# Substitutions in a minibinder against an IS110-like transposase domain

The target is a transposase IS110-like N-terminal domain-containing protein from Gammaproteobacteria.

Target sequence: MTIQTYFGLDNDENSWLLVQRSEGTTVFLRRFKNTVDGLDELSKFIKSRCEKPRIYIKSTGCAALGLLKYLCGIPGIEVVFISQAGFKQYQTCLPKSIIRNSKATSFEAEILADCAERMI

Starting binder sequence: SKGRKPENLSDFNIVIEDKDPDNGKFNLKILKYDPNGKILSRVKILFDPIEDEDEYEFLELLLKELEKSKNEKVKKNAEKYMKELKKIEKQ

The two are predicted to dock like this:
Amino acid sequence: MTIQTYFGLDNDENSWLLVQRSEGTTVFLRRFKNTVDGLDELSKFIKSRCEKPRIYIKSTGCAALGLLKYLCGIPGIEVVFISQAGFKQYQTCLPKSIIRNSKATSFEAEILADCAERMI
Amino acid sequence: SKGRKPENLSDFNIVIEDKDPDNGKFNLKILKYDPNGKILSRVKILFDPIEDEDEYEFLELLLKELEKSKNEKVKKNAEKYMKELKKIEKQ
């Protein structure tokens, strides 16, 4: 029996913030540098943590493509790239009972992780 | 000893879900298979619609890499979607 895990990845200038969420609770939060070594570390971390990761990411052009190349080798992974328009729409579809701090730097990554859990 | 290298995206197969370029919609599914034919990884692109240059650039770069595929079906699909993508740019 394989358990699926849900992550959001959000880019901010020089790093990727990885957030794992489950049923409205942040299980894990870690920042990785947007460098060869940092992306390698990110990939290894996800691979070691779960068998069936699902990750939602807002597209950021070249940076998103670079990230994809490190993630797509992870066995069992599903990576979903959404547009900014999709992000706004999916945010409105999430249950309002889910509480997040809109001022936290993790806010968008938390939304993405909740999308990974709730959207098909 | 060994460093991890980024994957070569030209080894992926494209399975097309939905598209509507007149509305800027690009919904793509990209699959990588292991040697036994089992799905190794799954990538979904859900751009509905494309809003900005970074989203366009992501698709353009991705499709250019897929055009290098030795798999003729993948190559043809990537070329088809590149043409559809360029229609949006001319808007």

All structures and binding changes described here are computed predictions, not measurements.

## E7D

E7D is predicted to be neutral. In a binder loop, Glu7 lies against the target's Lys69, Cys72 and Gly73. The shorter aspartate packs only on Cys72, but keeps the backbone hydrogen bond with Lys69 and adds a bond to the Gly73 backbone, perhaps an even trade. The starting design remains the template, the best design so far, on which each candidate is built.

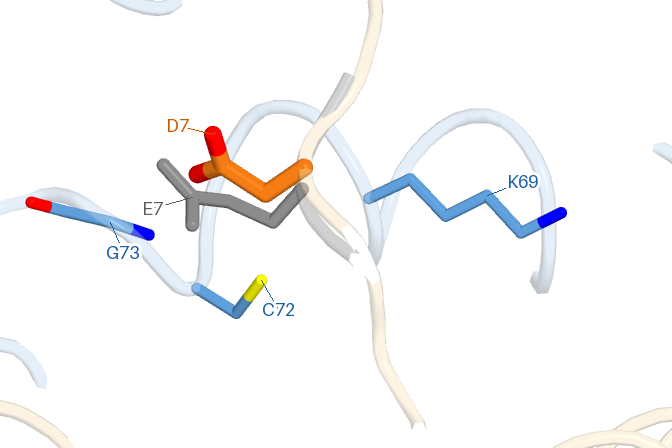
E7D (old side chain gray, new orange) with target residues Lys69, Cys72 and Gly73 in blue. In every panel, a dashed line is a polar contact in that particular model; a bond that most other predictions lack is treated as absent in the text.

## L61V

Predicted affinity holds steady with L61V, which is not retained. In the binder's first helix, valine reaches the target's Cys62 and Leu65 just as leucine does, so a smaller hydrophobic group seems sufficient. Binder Asp54 loses its contacts with target Thr60 and Gly61 at no apparent cost.

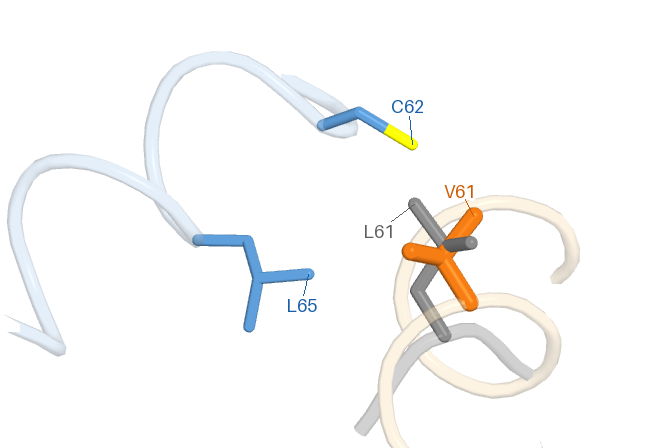
L61V with the target's Cys62 and Leu65.

## F47W and D48S

Together, F47W and D48S are predicted to weaken binding, and both are discarded. Phe47, on the binder's third strand, nestles among the target's Ser59, Phe81, Ile82 and Ser83. Tryptophan finds no lasting contact, possibly because its larger ring fits poorly. In the adjoining loop, Ser48 hydrogen-bonds to target Ser83, which aspartate only grazes. The lost aromatic packing is the likelier cause, though the pair cannot establish that.

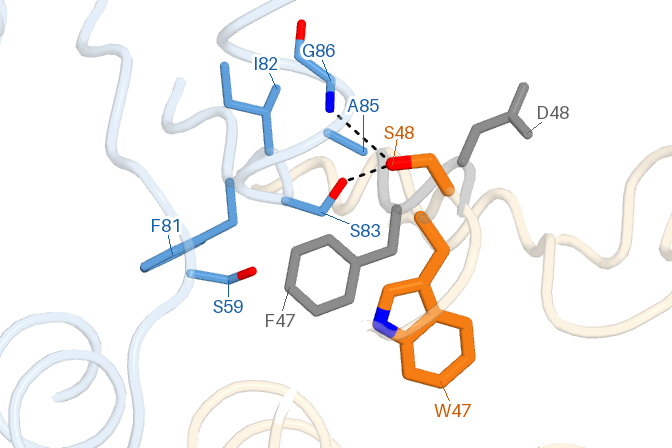
F47W and D48S near the target's Ser59, Phe81, Ile82 and Ser83.

## L9F

L9F leaves predicted binding essentially unchanged. Leu9, in a binder loop, rests on the target's Leu68 and Lys69, and phenylalanine extends this contact to Leu65 and Cys72. Covering more of the target helix brings no evident reward, and the template keeps leucine.

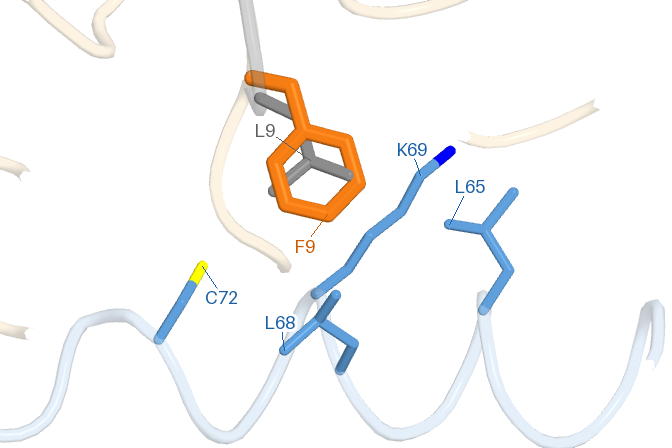
L9F with the target's Leu65, Leu68, Lys69 and Cys72.

## L9F and E89K

Combining L9F with E89K is also predicted to be neutral. Phe9 makes the same broadened contact. Position 89, in the binder's second helix, stays clear of the target with either charge, which may explain why the reversal matters little. Neither substitution is kept.

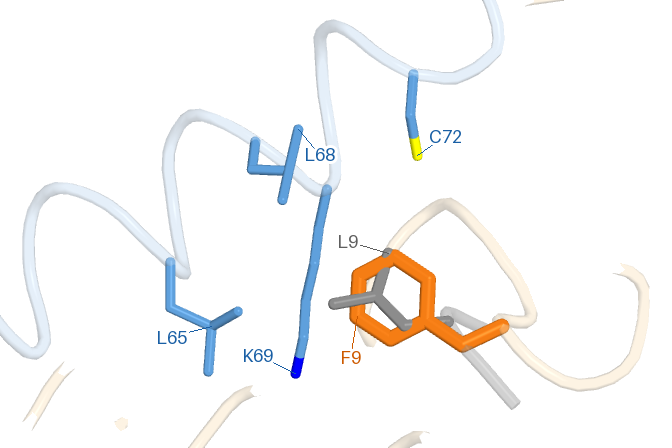
L9F, from the paired candidate, beside the target's Leu65, Leu68, Lys69 and Cys72.

## E51L and E57L

Predicted affinity falls sharply with E51L and E57L, so the template stands. The binder's loop residue Glu51 lies on target Ala85, whereas leucine merely brushes Ser83. In the first helix, Leu57 settles onto target Gly61, which glutamate hardly reaches. Meanwhile, the unchanged binder Phe47 comes away from the target's Phe81, Ile82 and Ser83. Replacing two charges with hydrophobic groups may rearrange this region at the ring's expense.

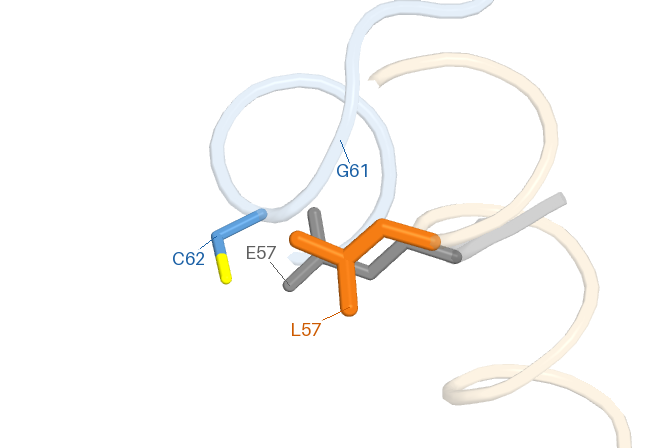
E57L with the target's Gly61 and Cys62.

## E7Q and F58S

The candidate carrying E7Q and F58S is predicted to bind more weakly and is set aside. Gln7 preserves most of glutamate's contacts. The larger change is in the binder's first helix, where Phe58 covers the target's Gly61, Ala64, Leu65 and Phe81. Serine hydrogen-bonds to target Ser59 and the Gly61 backbone but leaves the hydrophobic residues. Those bonds probably cannot replace a buried ring, although F58S is not tested alone.

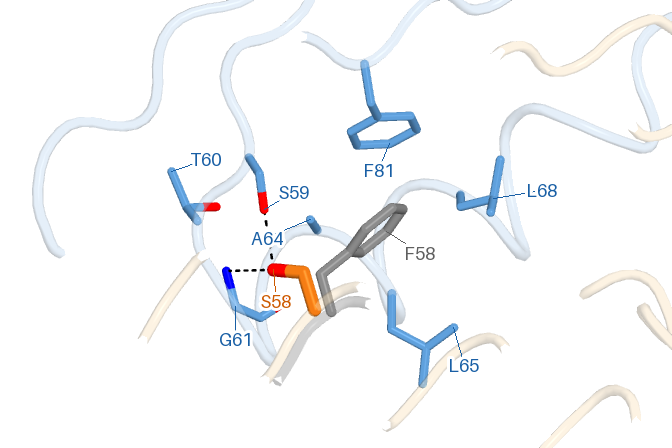
F58S amid the target's Ser59, Gly61, Ala64, Leu65 and Phe81.

## F47V

F47V is predicted to impair binding and is not adopted. Valine suits a strand, but it maintains none of the ring's contacts with the target's Ser59, Phe81, Ile82 and Ser83. Gains nearby, including a hydrogen bond from binder Asp48 to target Ser83, do not compensate. Since tryptophan also disengages, the site appears to select for phenylalanine's size and shape as well as its hydrophobicity.

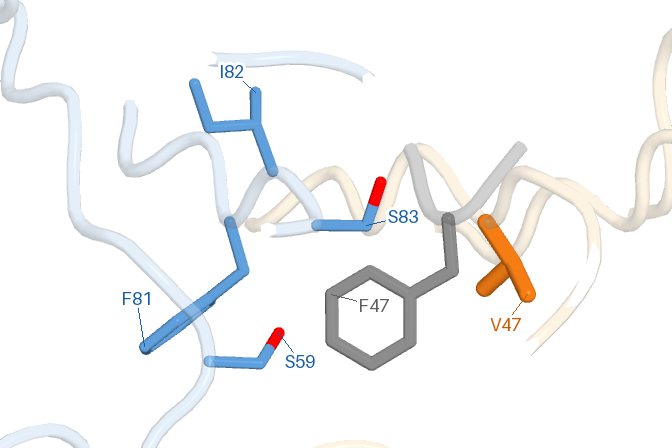
F47V with the target's Ser59, Phe81, Ile82 and Ser83.

## R42Q and L62F

R42Q with L62F has no appreciable effect on predicted affinity, and neither is carried forward. On the binder's third strand, Gln42 keeps arginine's backbone hydrogen bonds with the target's Ile77 and Val79 and still leans on Glu78. Such strand pairing needs no particular side-chain charge. In the first helix, Phe62 adds target Leu68 to leucine's contact with Leu65, while binder Glu51 and Asp54 lose their contacts.

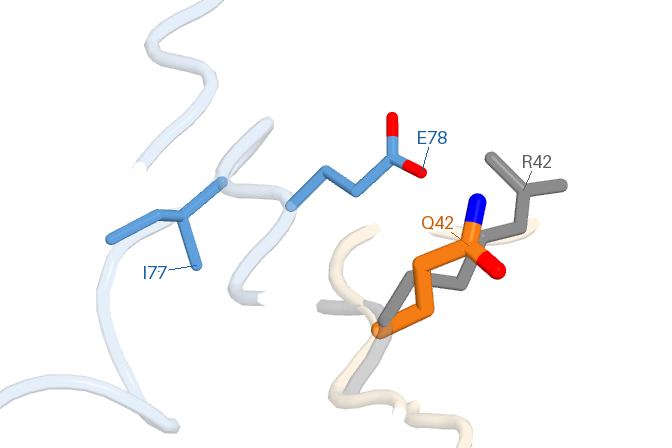
R42Q with the target's Ile77 and Glu78.

## L40V and V43P

L40V and V43P are predicted to be strongly deleterious and are dropped. Both lie on the binder's third strand. Leu40 packs on target Pro75 and pairs with the Gly76 backbone, but valine does neither. Pro43 trades valine's contacts with target Leu68 and Phe81 for Cys72. The binder shifts, and its Lys44 takes over the backbone bond to target Ile77 from Arg42. Proline lacks an amide hydrogen and fits strands poorly, so it plausibly upsets the pairing, though L40V may contribute.

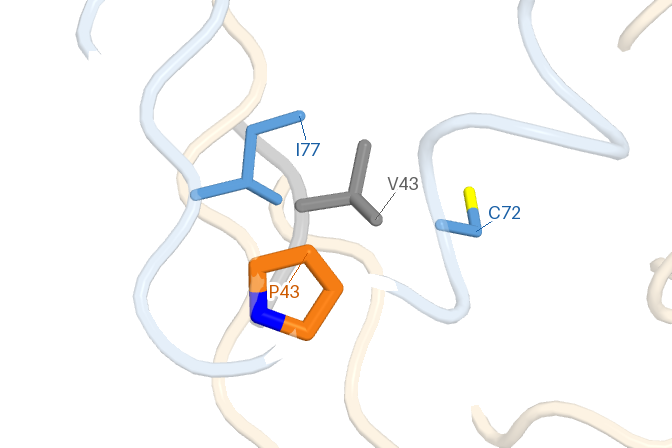
V43P with the target's Cys72 and Ile77, the old binder laid onto the new pose.

## F12N

Predicted affinity rises with F12N, and this candidate becomes the template. Phe12, in a binder loop, touches target Cys72, whereas asparagine makes no persistent contact. Elsewhere, binder Phe58 now reaches target Leu68. Removing a bulky peripheral ring may let the helix seat better, but the contacts at position 12 do not themselves explain the gain.

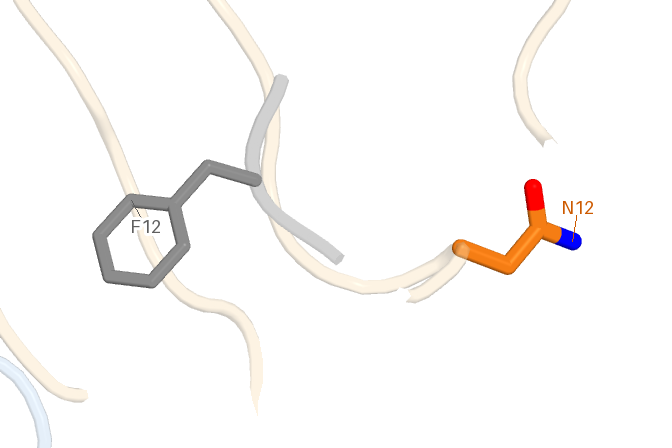
F12N, with the old binder laid onto the new pose and no target residue close enough to draw.

## R42L

On the new template, R42L is predicted to be neutral and is not retained. Leucine preserves the binder strand's backbone bonds with target Ile77 and Val79 and adds packing on Glu78. As with glutamine, the main chain appears to do the work here.

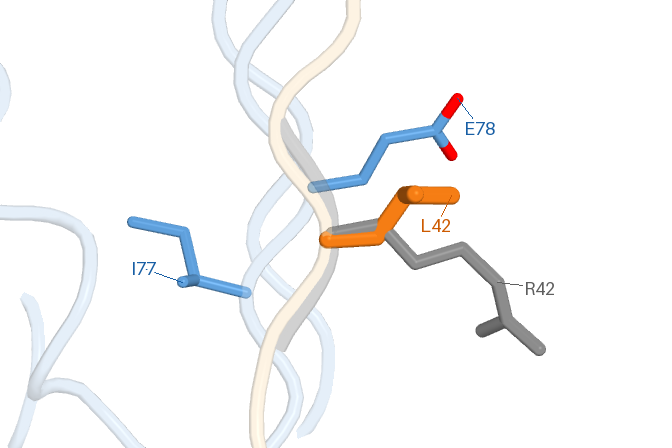
R42L with the target's Ile77 and Glu78.

## S1Q

S1Q makes little difference to predicted binding, so serine stays. Neither residue engages the target from the binder's N-terminus. A new contact between binder Arg4 and target Asp40 brings no evident benefit.

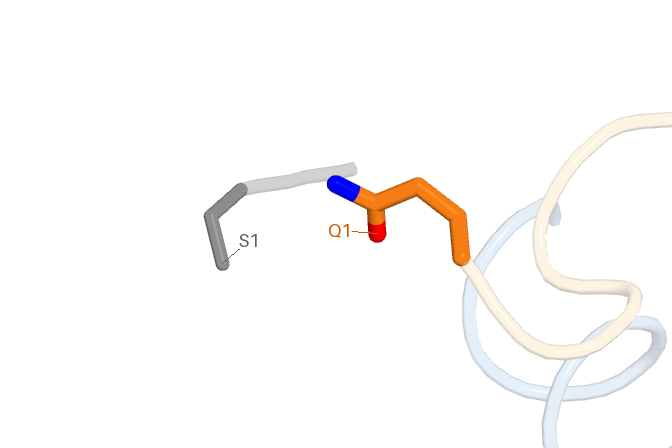
S1Q, with the old binder laid onto the new pose and no target residue near enough to show.

## L62Y

With L62Y, predicted affinity is again about level, and the template is unchanged. Like phenylalanine, tyrosine extends this helix position's reach from target Leu65 to Leu68. Some contacts lapse, including the hydrogen bond from binder Ser41 to the target's Cys72 backbone. An aromatic ring seems to be accommodated without net advantage.

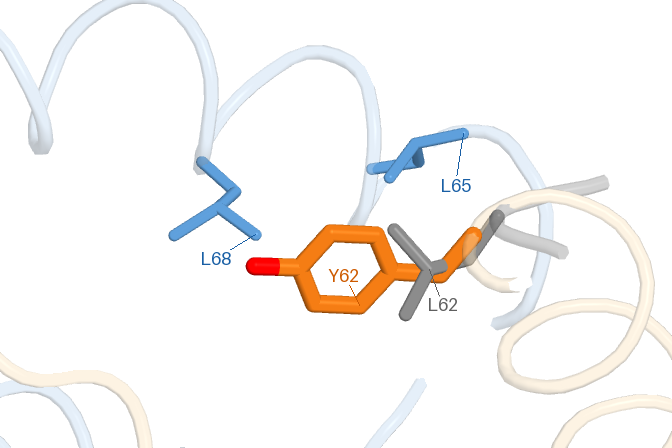
L62Y with the target's Leu65 and Leu68.

## L9G and E55K

L9G and E55K together are predicted to weaken binding greatly, and neither is kept. Glycine gives up leucine's packing on target Leu68 and Lys69, and the surrounding loop loosens: binder Pro6 leaves target Lys69 and Tyr70, and binder Glu7 loses its backbone bond. In the first helix, Glu55 rests on target Ser83 and hydrogen-bonds to the Gln84 backbone, while lysine turns toward Thr60 and the Ile82 backbone. Either the lost loop anchor or the reversed charge could be responsible.

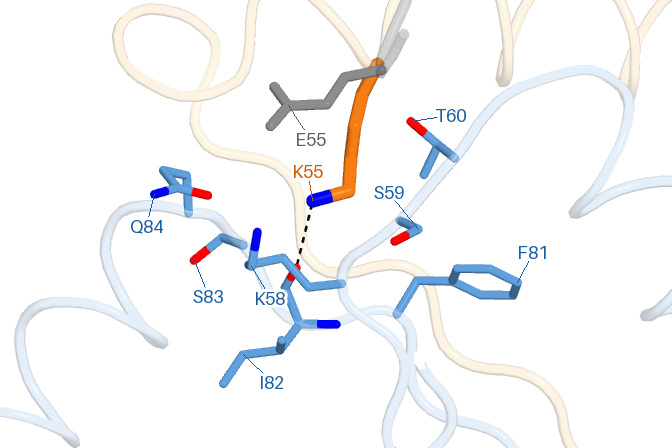
E55K among the target's Thr60, Ile82, Ser83 and Gln84.

## E7V and L46Q

E7V and L46Q are predicted to improve binding, and both join F12N in the template. In the binder loop, Val7 leaves target Gly73 but keeps the backbone bond with Lys69 and presents a nonpolar surface to Lys69 and Cys72. On the third strand, Gln46 retains leucine's packing on target Val80 and backbone pairing with Phe81, while its amide adds a hydrogen bond to Tyr90. That bond is a plausible source of the gain, but neither substitution is tested separately.

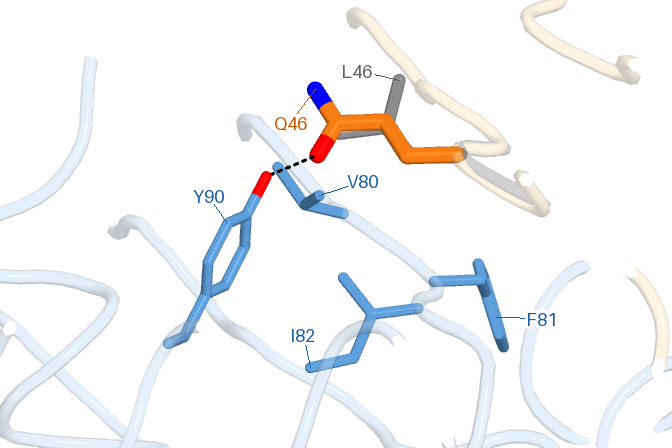
L46Q with the target's Val80, Phe81 and Tyr90.

## P6A

P6A is predicted to be deleterious, so proline stays. Alanine touches the same target residues, Lys69 and Tyr70, although binder Ile45 loses contact with target Phe81. The local contacts do not explain the outcome; proline's ring may hold the loop in a favorable shape.

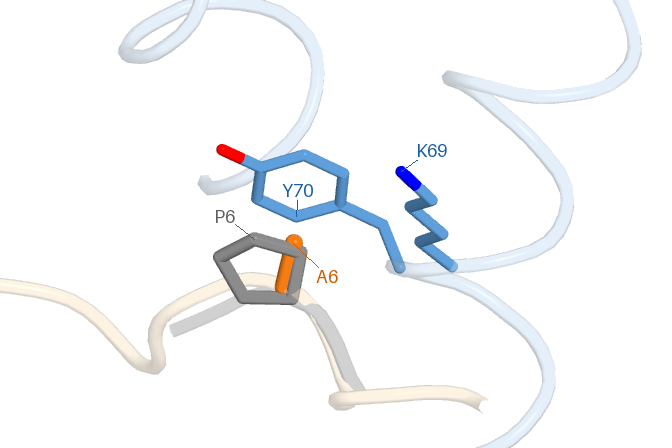
P6A with the target's Lys69 and Tyr70.

## S41Q and E55D

The candidate with S41Q and E55D is predicted to bind far more weakly and is discarded. On the binder's third strand, glutamine spreads onto the target's Ile74, Pro75 and Ile77 but forfeits serine's hydrogen bond to the Cys72 backbone. In the first helix, Asp55 keeps glutamate's contacts and adds a bond to target Ser59. Binder Leu40 leaves target Pro75, and binder Gln46 loses its bond to Tyr90. The Ser41 bond also lapses with L62Y at little predicted cost, so crowding by glutamine or a pull from the shorter aspartate may matter more.

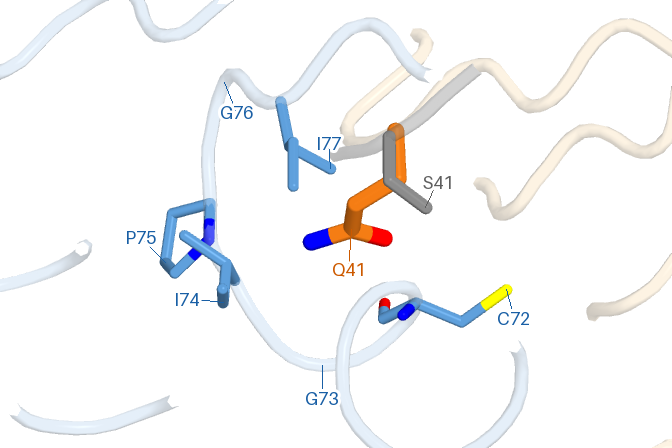
S41Q with the target's Cys72, Ile74, Pro75 and Ile77.

## What the target asks of a binder

The best design carries E7V, F12N and L46Q. It has a confidently modelled interface and is predicted to bind more tightly than the starting design.

Final binder sequence: SKGRKPVNLSDNNIVIEDKDPDNGKFNLKILKYDPNGKILSRVKIQFDPIEDEDEYEFLELLLKELEKSKNEKVKKNAEKYMKELKKIEKQ

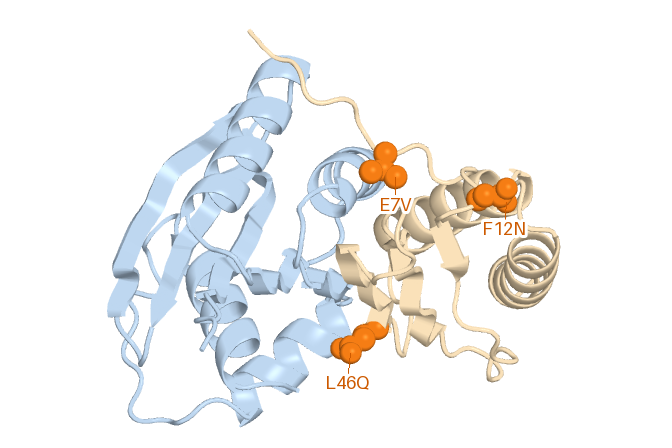
The final complex, with the target pale blue, the binder pale orange and the substituted side chains as orange spheres.

The predictions favor a binder strand, residues 40 to 47, that pairs with the target backbone from Gly76 to Phe81. Along it, position 42 accepts varied side chains, Val43 and Ile45 supply hydrophobic packing, and Lys44 forms a salt bridge with target Glu78. Position 47 has the clearest preference, for phenylalanine. A small Ser41 and a Gln46 that reaches target Tyr90 also appear suitable, on evidence from paired substitutions.

Against the target helix bearing Leu65, Leu68 and Lys69, the favored binder has an aromatic ring at 58, proline at 6, leucine or phenylalanine at 9, and asparagine in preference to phenylalanine at 12. Valine suits binder position 7, and Glu65 pairs its charge with target Lys69. Binder positions 61 and 62 tolerate some variation in size, but larger rings at 9 and 62 earn no predicted gain.

The predictions argue against removing the ring at binder position 47 or the proline at 6. With individual blame less certain, they also disfavor proline within the pairing strand, glycine at 9, serine at 58, a bulkier residue at 41, and replacement of the glutamates at 51, 55 and 57.